# Side-chain swaps in a minibinder against a *Leuconostoc* aminopeptidase P family protein

The target is the aminopeptidase P family N-terminal domain-containing protein of *Leuconostoc mesenteroides*.

Target sequence: MSILSDEINNRIQNCQRFLQEKELSAYAVTDVEDIWYLTNIDYSPEQRPFFLIIYPDKKPLMLVPKLEESHINVDYFDYDIQTYFDVTSEVGQNWYEVVTKKFDGLDKIGIESNALLEITAKAPTVDWQPNDIIKSYVK

Starting binder sequence: GNYKPEIDSFDIEDEDTGKTLAVAFQYVRDEDGNIIILGYEMKLLNEDGDYESYENIDDDELEEILEKIGFDFDEVKEKIEEVAN

The predicted pose of the binder on its target:
Amino acid sequence: MSILSDEINNRIQNCQRFLQEKELSAYAVTDVEDIWYLTNIDYSPEQRPFFLIIYPDKKPLMLVPKLEESHINVDYFDYDIQTYFDVTSEVGQNWYEVVTKKFDGLDKIGIESNALLEITAKAPTVDWQPNDIIKSYVK
Amino acid sequence: GNYKPEIDSFDIEDEDTGKTLAVAFQYVRDEDGNIIILGYEMKLLNEDGDYESYENIDDDELEEILEKIGFDFDEVKEKIEEVAN
């Protein structure tokens, strides 16, 4: 097991502990520099959603555009990938439809207090809880 | 089925220019199994790390953009058939 793998898994586990302490069902990390610190994935899909979703009790989920799925592939920690494809019709494939579906039935979804308003506005049924616990940790 | 579109993607590398074109496409299958494309997304990655993105592309736009950026429309369409099957 590499030093990188140990460090990344430790960082994710710390975030999971913070979510448990705050009683959050999940946390959406949306700042690309914070995602880089937590995962060592250096990727910035200009203006398109690229989120690290952390759960208190299961492996994290990376939300990425479909066309980037094969470009984000690391082997040093365990995670799931959820892709999206933005279209005019709402057939369940737009990023905000995918996000809404993923959090269906969950309450208390953390997000950075300075996250883009577009994110929460486009998924208004999600119980977003502005919270900087992850940002404070990353600093 | 006819009601929920499928999505697939692939890359094409241009060895002469060092550029890579990422393509994603949304499609349905008709009753005969034929692929009907509903739309495309593309990202052109240049050798120096700069990129250009194209979203909400239809067939006419696809051909026009590919000609502009130096990629072969027939090759892209053949790759789509290969990936979707």

All structures and binding outcomes here are computed predictions, not measurements.

## 1. Alanine 24 to tryptophan, lysine 43 to phenylalanine

The parent, meaning the best design so far, is initially the starting binder. Its Ala24 rests against target Leu67 and Phe85, while its Lys43 contacts Leu67 and forms a salt bridge with Glu68.

This variant shows a large predicted loss in affinity and is discarded. No reliable complex emerges. Tryptophan may overfill alanine's space, and phenylalanine cannot pair with a carboxylate.

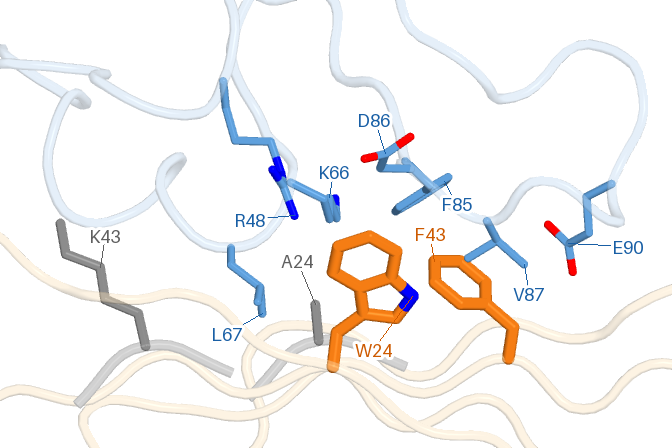
Binder Trp24 and Phe43 near target Leu67 and Phe85, with old side chains gray, new ones orange and target residues blue. Dashes in these pictures mark polar contacts in a single prediction; the discussion ignores those that don't recur across predictions.

## 2. Phenylalanine 25 to leucine, glutamine 26 to asparagine

On the binder's second strand, Phe25 grazes target Phe85, and Gln26 lies against Phe85 and hydrogen-bonds to Gln93.

Placed in the parent, these swaps shift predicted binding very unfavorably and are dropped. The binder's placement becomes uncertain. The shorter amide may miss its partner, or leucine may support the fold less well.

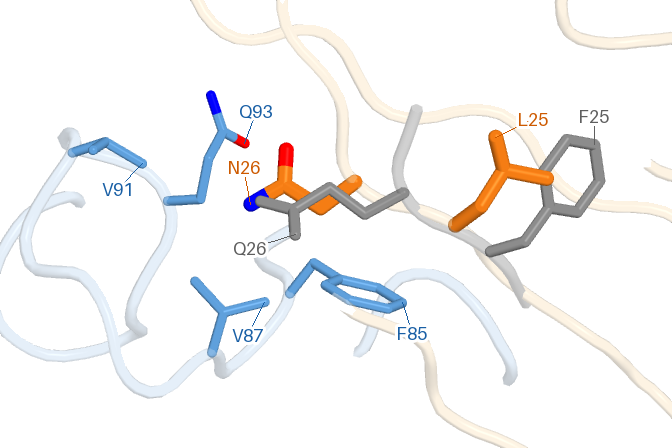
Binder Leu25 and Asn26 near target Phe85 and Gln93.

## 3. Alanine 22 to valine, glutamine 26 to tyrosine

Binder Ala22 lightly contacts target Leu67 and His71, while binder Gln26 meets Phe85 and Gln93.

When both swaps are introduced, predicted binding declines sharply, so the parent stays. No dependable arrangement is found, perhaps because added bulk holds the strand away from the target.

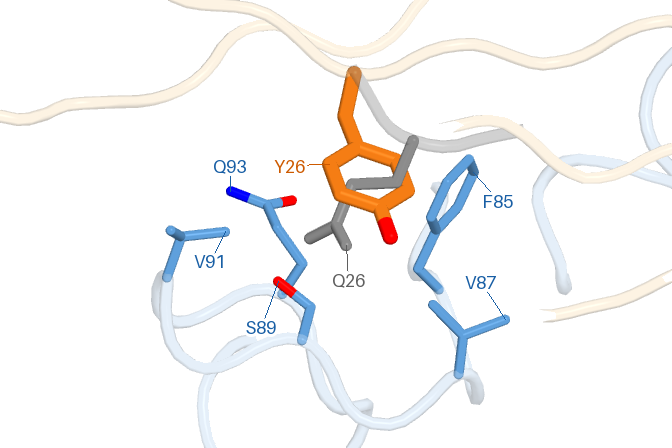
Binder Tyr26 near target Phe85 and Gln93.

## 4. Methionine 42 to phenylalanine, glutamate 55 to asparagine

Binder Met42, on strand three, only brushes target Leu67. Binder Glu55, on strand four, forms a salt bridge with target Arg48.

This variant shows a large predicted gain in affinity and becomes the parent. The binder repositions: Asn55 meets target Thr88, Gln26 hydrogen-bonds to Thr88, and Ala22 and Ala24 settle against target Leu67 and Lys66, respectively. Binder Tyr51 leaves target Glu46. Phe42 remains peripheral, so it may act through the binder's core, but neither swap is tested alone.

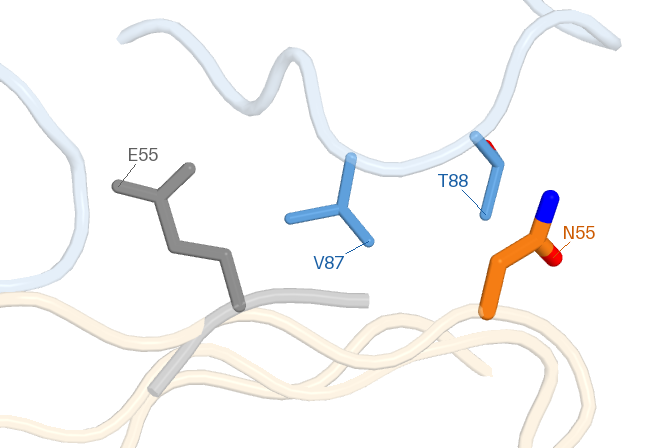
Binder Asn55 near target Val87 and Thr88, with the earlier binder overlaid on the new pose.

## 5. Isoleucine 7 to tryptophan, alanine 24 to tryptophan

Binder Ile7, on the first strand, contacts target Lys66, Phe85 and Gln93. Binder Ala24 nestles against Lys66, Leu67 and Phe85.

In the parent, this pair shifts predicted binding very unfavorably and is rejected. No credible complex forms, plausibly because two indole rings crowd one closely fitted patch.

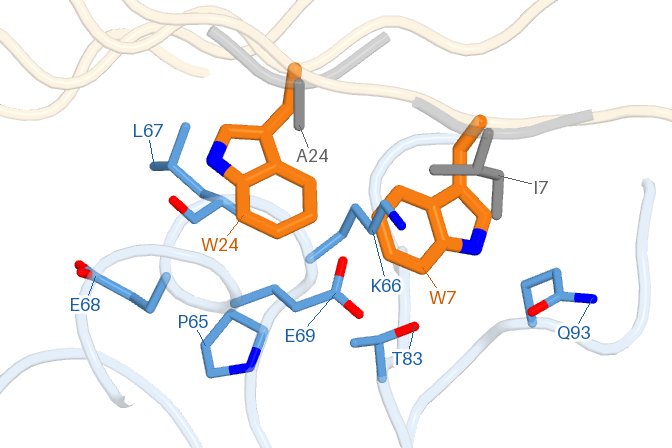
Binder Trp7 and Trp24 near target Lys66 and Leu67, overlaid on the parent's pose.

## 6. Tyrosine 51 to arginine, asparagine 55 to glutamate

Binder Tyr51, in a loop, lies against target Arg48 and Leu67, and binder Asn55 against Thr88.

With these swaps, predicted binding improves, and both are carried forward. Arg51 keeps tyrosine's contacts despite bringing positive charge near target Arg48. The restored Glu55 stays against target Thr88 and hydrogen-bonds to the Ser89 backbone, which may explain the gain. The earlier improvement evidently does not need Asn55 to persist.

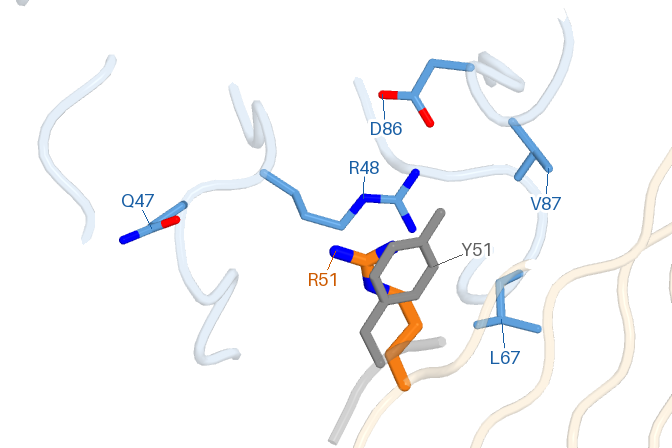
Binder Arg51 near target Arg48 and Leu67.

## 7. Glutamine 26 to lysine, tyrosine 54 to arginine

Binder Gln26 now contacts target Phe85 and Glu90 and hydrogen-bonds to Thr88. Binder Tyr54 skims target Val87.

This variant shows a large predicted loss in affinity and is set aside. Its docking is unresolved. Lysine may substitute poorly for a neutral amide, or removing the tyrosine ring may unsettle the sheet.

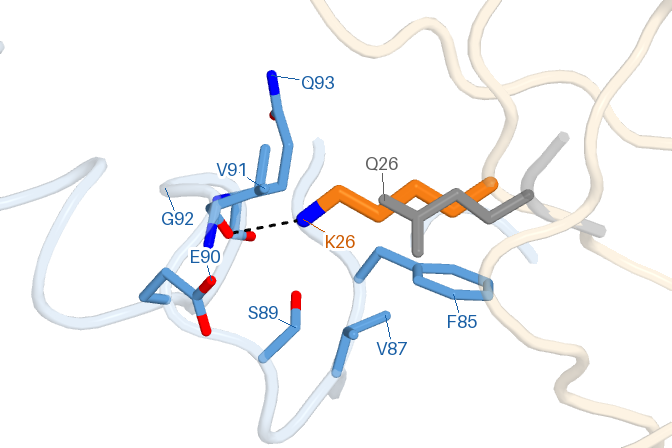
Binder Lys26 near target Phe85 and Glu90.

## 8. Valine 23 to tyrosine, leucine 38 to arginine

Binder Val23 makes marginal contact with target Leu67, and binder Leu38 leans on Glu90.

These swaps leave predicted binding about where it was, and the parent is retained. Tyr23 stays marginal, Arg38 forms a salt bridge with target Glu90, and binder Pro5 and Gln26 gain hydrogen bonds to target Gln93. Such polar contacts may barely repay the cost of displacing water.

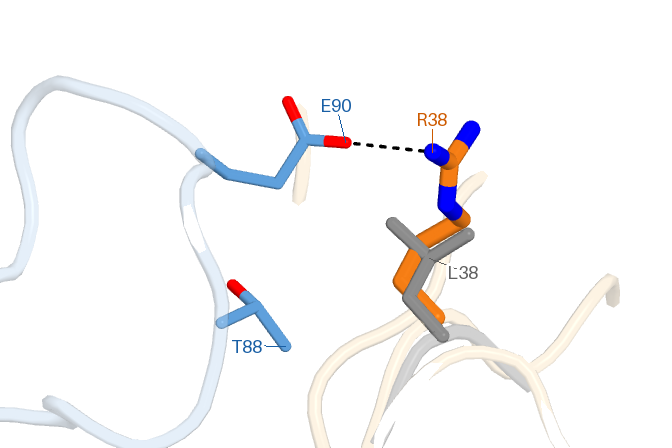
Binder Arg38 near target Thr88 and Glu90.

## 9. Glutamine 26 to valine, arginine 51 to serine

Binder Gln26 reaches target Phe85, Thr88 and Glu90, while binder Arg51 lies along Arg48 and Leu67.

When both are replaced, predicted binding falls steeply, and the variant is dropped. No trustworthy pose remains. Valine's side chain cannot hydrogen-bond, and serine is probably too short to keep arginine's contacts.

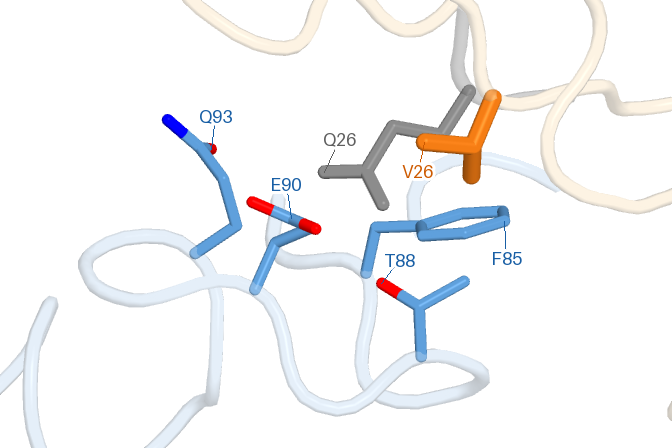
Binder Val26 near target Phe85 and Thr88, overlaid on the parent's pose.

## 10. Isoleucine 7 to tyrosine, arginine 51 to tyrosine

Binder Ile7 sits among target Lys66, Phe85 and Gln93, and binder Arg51 beside Arg48 and Leu67.

This variant shows a predicted loss in affinity and is not kept. Tyr7 adds contacts with target Thr83 and Tyr84, hydrogen-bonding to Thr83, and Tyr51 turns to target Glu46. However, binder Asp11 loses its packing on target His71, and Ala24 on Lys66. The new bonds may come at the expense of the central fit.

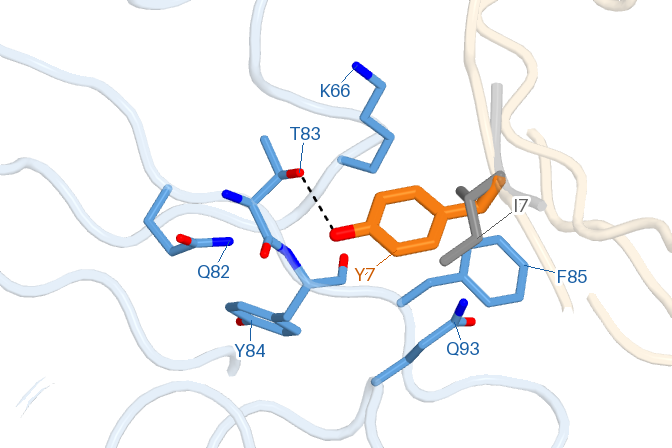
Binder Tyr7 near target Lys66, Thr83, Tyr84 and Phe85.

## 11. Arginine 51 to glutamate, serine 53 to leucine

Binder Arg51 contacts target Arg48 and Leu67, and binder Ser53 rests on Val87.

Placed in the parent, the pair shifts predicted binding very unfavorably and is discarded. Glu51 ends up near target Glu68, and Leu53 leaves Val87, only grazing Arg48 and Leu67. Charge repulsion and lost packing probably both contribute.

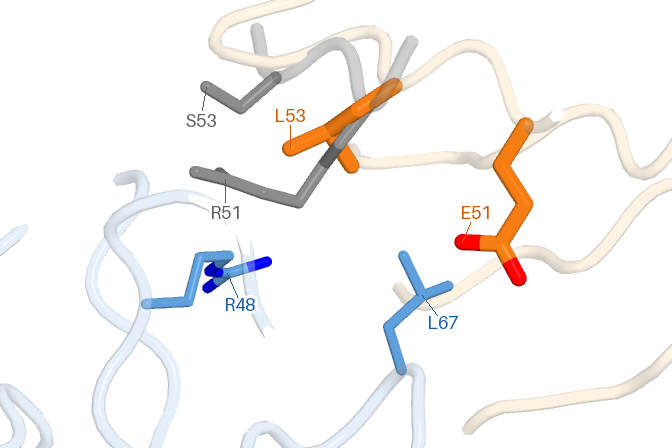
Binder Glu51 and Leu53 near target Arg48 and Leu67, with the parent overlaid on the new pose.

## 12. Aspartate 11 to alanine, glutamine 26 to serine

Binder Asp11 lies against target His71 and hydrogen-bonds to it. Binder Gln26 contacts Phe85, Glu90 and Thr88.

With these swaps, predicted binding declines, so the parent stands. Ala11 merely brushes target Ser70, Ser26 keeps only Phe85, and binder Glu55 loses its bond to target Ser89. The missing hydrogen bonds likely account for the decline.

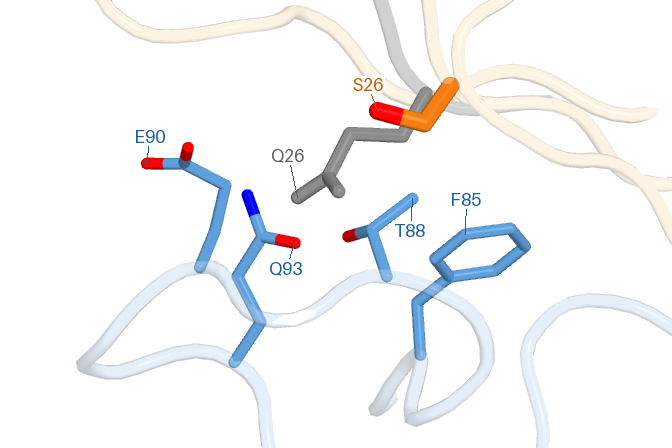
Binder Ser26 near target Phe85, Thr88 and Glu90.

## 13. Glutamate 41 to isoleucine, tyrosine 54 to arginine

Binder Glu41, on strand three, forms a salt bridge with target Arg48 and contacts Leu67, Phe85 and Val87, close to the like-charged Asp86. Binder Tyr54 skims Val87.

This variant shows a large predicted loss in affinity and is rejected. No convincing complex results. Isoleucine cannot pair with target Arg48, although Arg54, also present in variant 7, could be responsible.

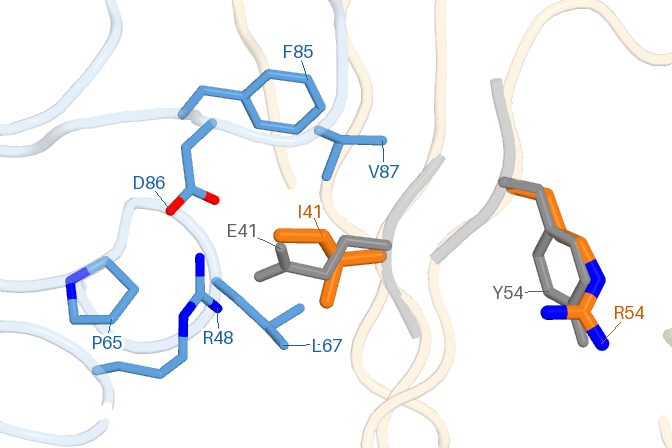
Binder Ile41 and Arg54 near target Arg48 and Val87, overlaid on the parent's pose.

## 14. Alanine 24 to proline, tyrosine 54 to phenylalanine

Binder Ala24 fits against target Lys66, Leu67 and Phe85, while binder Tyr54 hardly reaches Val87.

These swaps shift predicted binding very unfavorably and are dropped. The binder cannot be placed reliably. Proline, lacking a backbone amide hydrogen, probably disrupts the strand, a more drastic change than losing tyrosine's hydroxyl.

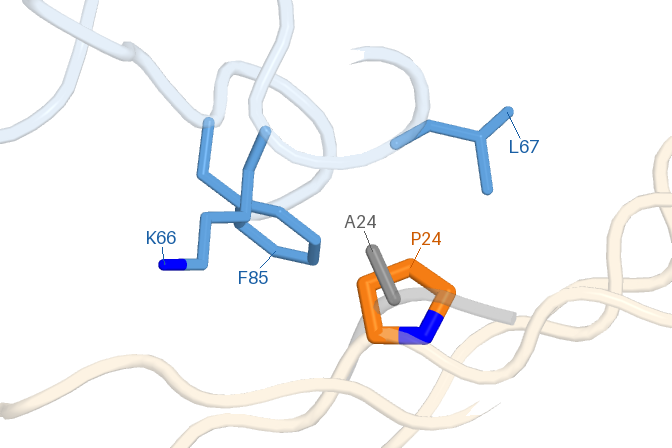
Binder Pro24 near target Lys66, Leu67 and Phe85, overlaid on the parent's pose.

## 15. Aspartate 11 to serine, phenylalanine 25 to methionine

Binder Asp11 hydrogen-bonds to target His71, and binder Phe25 grazes Phe85.

When both are swapped, predicted binding declines sharply, and the parent remains. Ser11 only brushes target Ser70, Met25 stays marginal, and binder Glu55 loses its bond to target Ser89. These losses echo variant 12 but do not explain the steeper fall, which may reflect weaker packing within the binder.

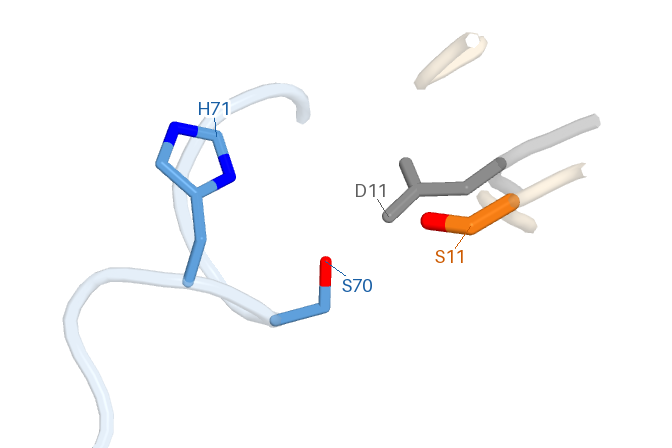
Binder Ser11 near target Ser70 and His71.

## 16. Alanine 24 to serine, glutamate 41 to isoleucine

Binder Ala24 and Glu41 both contact target Leu67 and Phe85, with Glu41 also bridging to Arg48.

This variant shows a large predicted loss in affinity and is discarded. Its pose is indeterminate. A hydroxyl on a nonpolar patch and a missing salt bridge are both plausible causes.

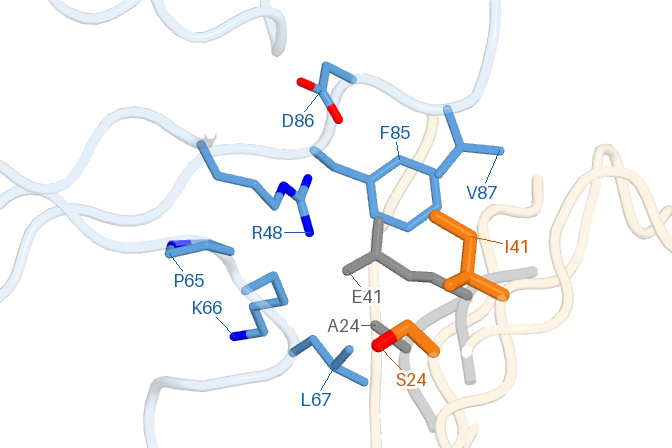
Binder Ser24 and Ile41 near target Arg48, Leu67 and Phe85, overlaid on the parent's pose.

## 17. Serine 9 to lysine, glutamate 41 to glutamine

Binder Ser9 sits against target Lys66, and binder Glu41 pairs with Arg48.

In the parent, these swaps shift predicted binding very unfavorably and are not adopted. No reliable docking is obtained. Glutamine keeps glutamate's shape without its charge, suggesting that the charge matters, but Lys9 could also repel target Lys66.

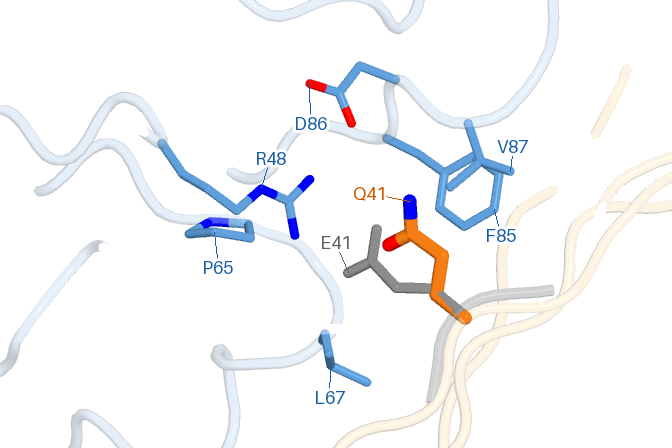
Binder Gln41 near target Arg48 and Asp86, overlaid on the parent's pose.

## 18. Isoleucine 7 to alanine, alanine 22 to serine

Binder Ile7 contacts target Lys66, Phe85 and Gln93, and binder Ala22 rests on Leu67.

With these swaps, predicted binding falls steeply, and the parent is kept. Ala7 loses target Gln93 but gains a backbone hydrogen bond to Lys66, while Ser22 hydrogen-bonds to target His71. Binder Leu45 leaves target His71, and Arg51 leaves Arg48. The new bonds apparently cannot replace the lost packing.

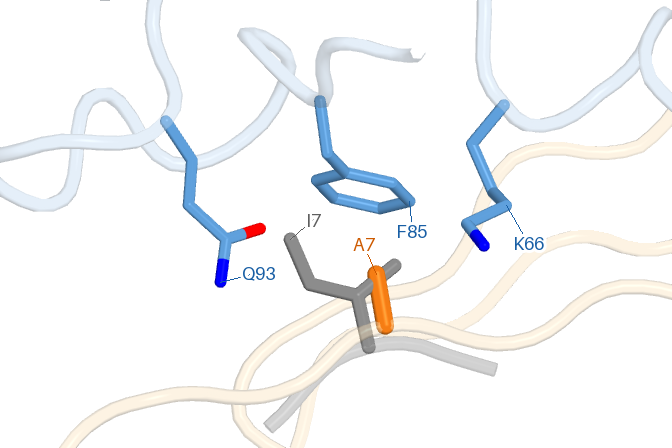
Binder Ala7 near target Lys66, Phe85 and Gln93.

## What the predictions favor

The best design is variant 6, which differs from the start by methionine 42 to phenylalanine and tyrosine 51 to arginine. Its interface is confidently modelled, and its predicted binding is far better.

Final binder sequence: GNYKPEIDSFDIEDEDTGKTLAVAFQYVRDEDGNIIILGYEFKLLNEDGDRESYENIDDDELEEILEKIGFDFDEVKEKIEEVAN

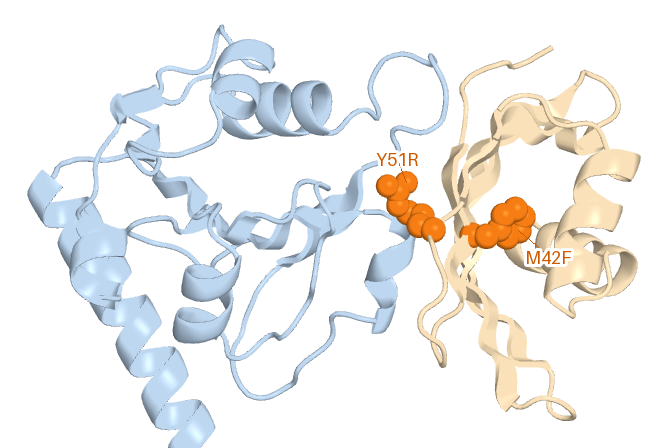
The final complex, with target pale blue, binder pale orange and side chains that differ from the start as orange spheres.

Because all swaps come in pairs, individual preferences are inferences. The predictions favor a closely fitted sheet over target Lys66, Leu67 and Phe85, with medium-sized, nonpolar Ile7 and small Ser9, Ala22 and Ala24 on the binder. Around these, they favor binder Glu41 paired with target Arg48, Lys43 with Glu68, Asp11 with His71, Gln26 with Thr88 and Glu55 with the Ser89 backbone. The binder's Phe42, long Arg51 and small Ser53 accompany the best predicted fit.

The predictions disfavor bulky rings at binder positions 7 and 24, proline within the second strand, loss of the acids at 11 and 41, and new like charges beside target Lys66 or Glu68. Added hydrogen bonds or salt bridges do not guarantee better predicted binding, particularly when existing packing is lost.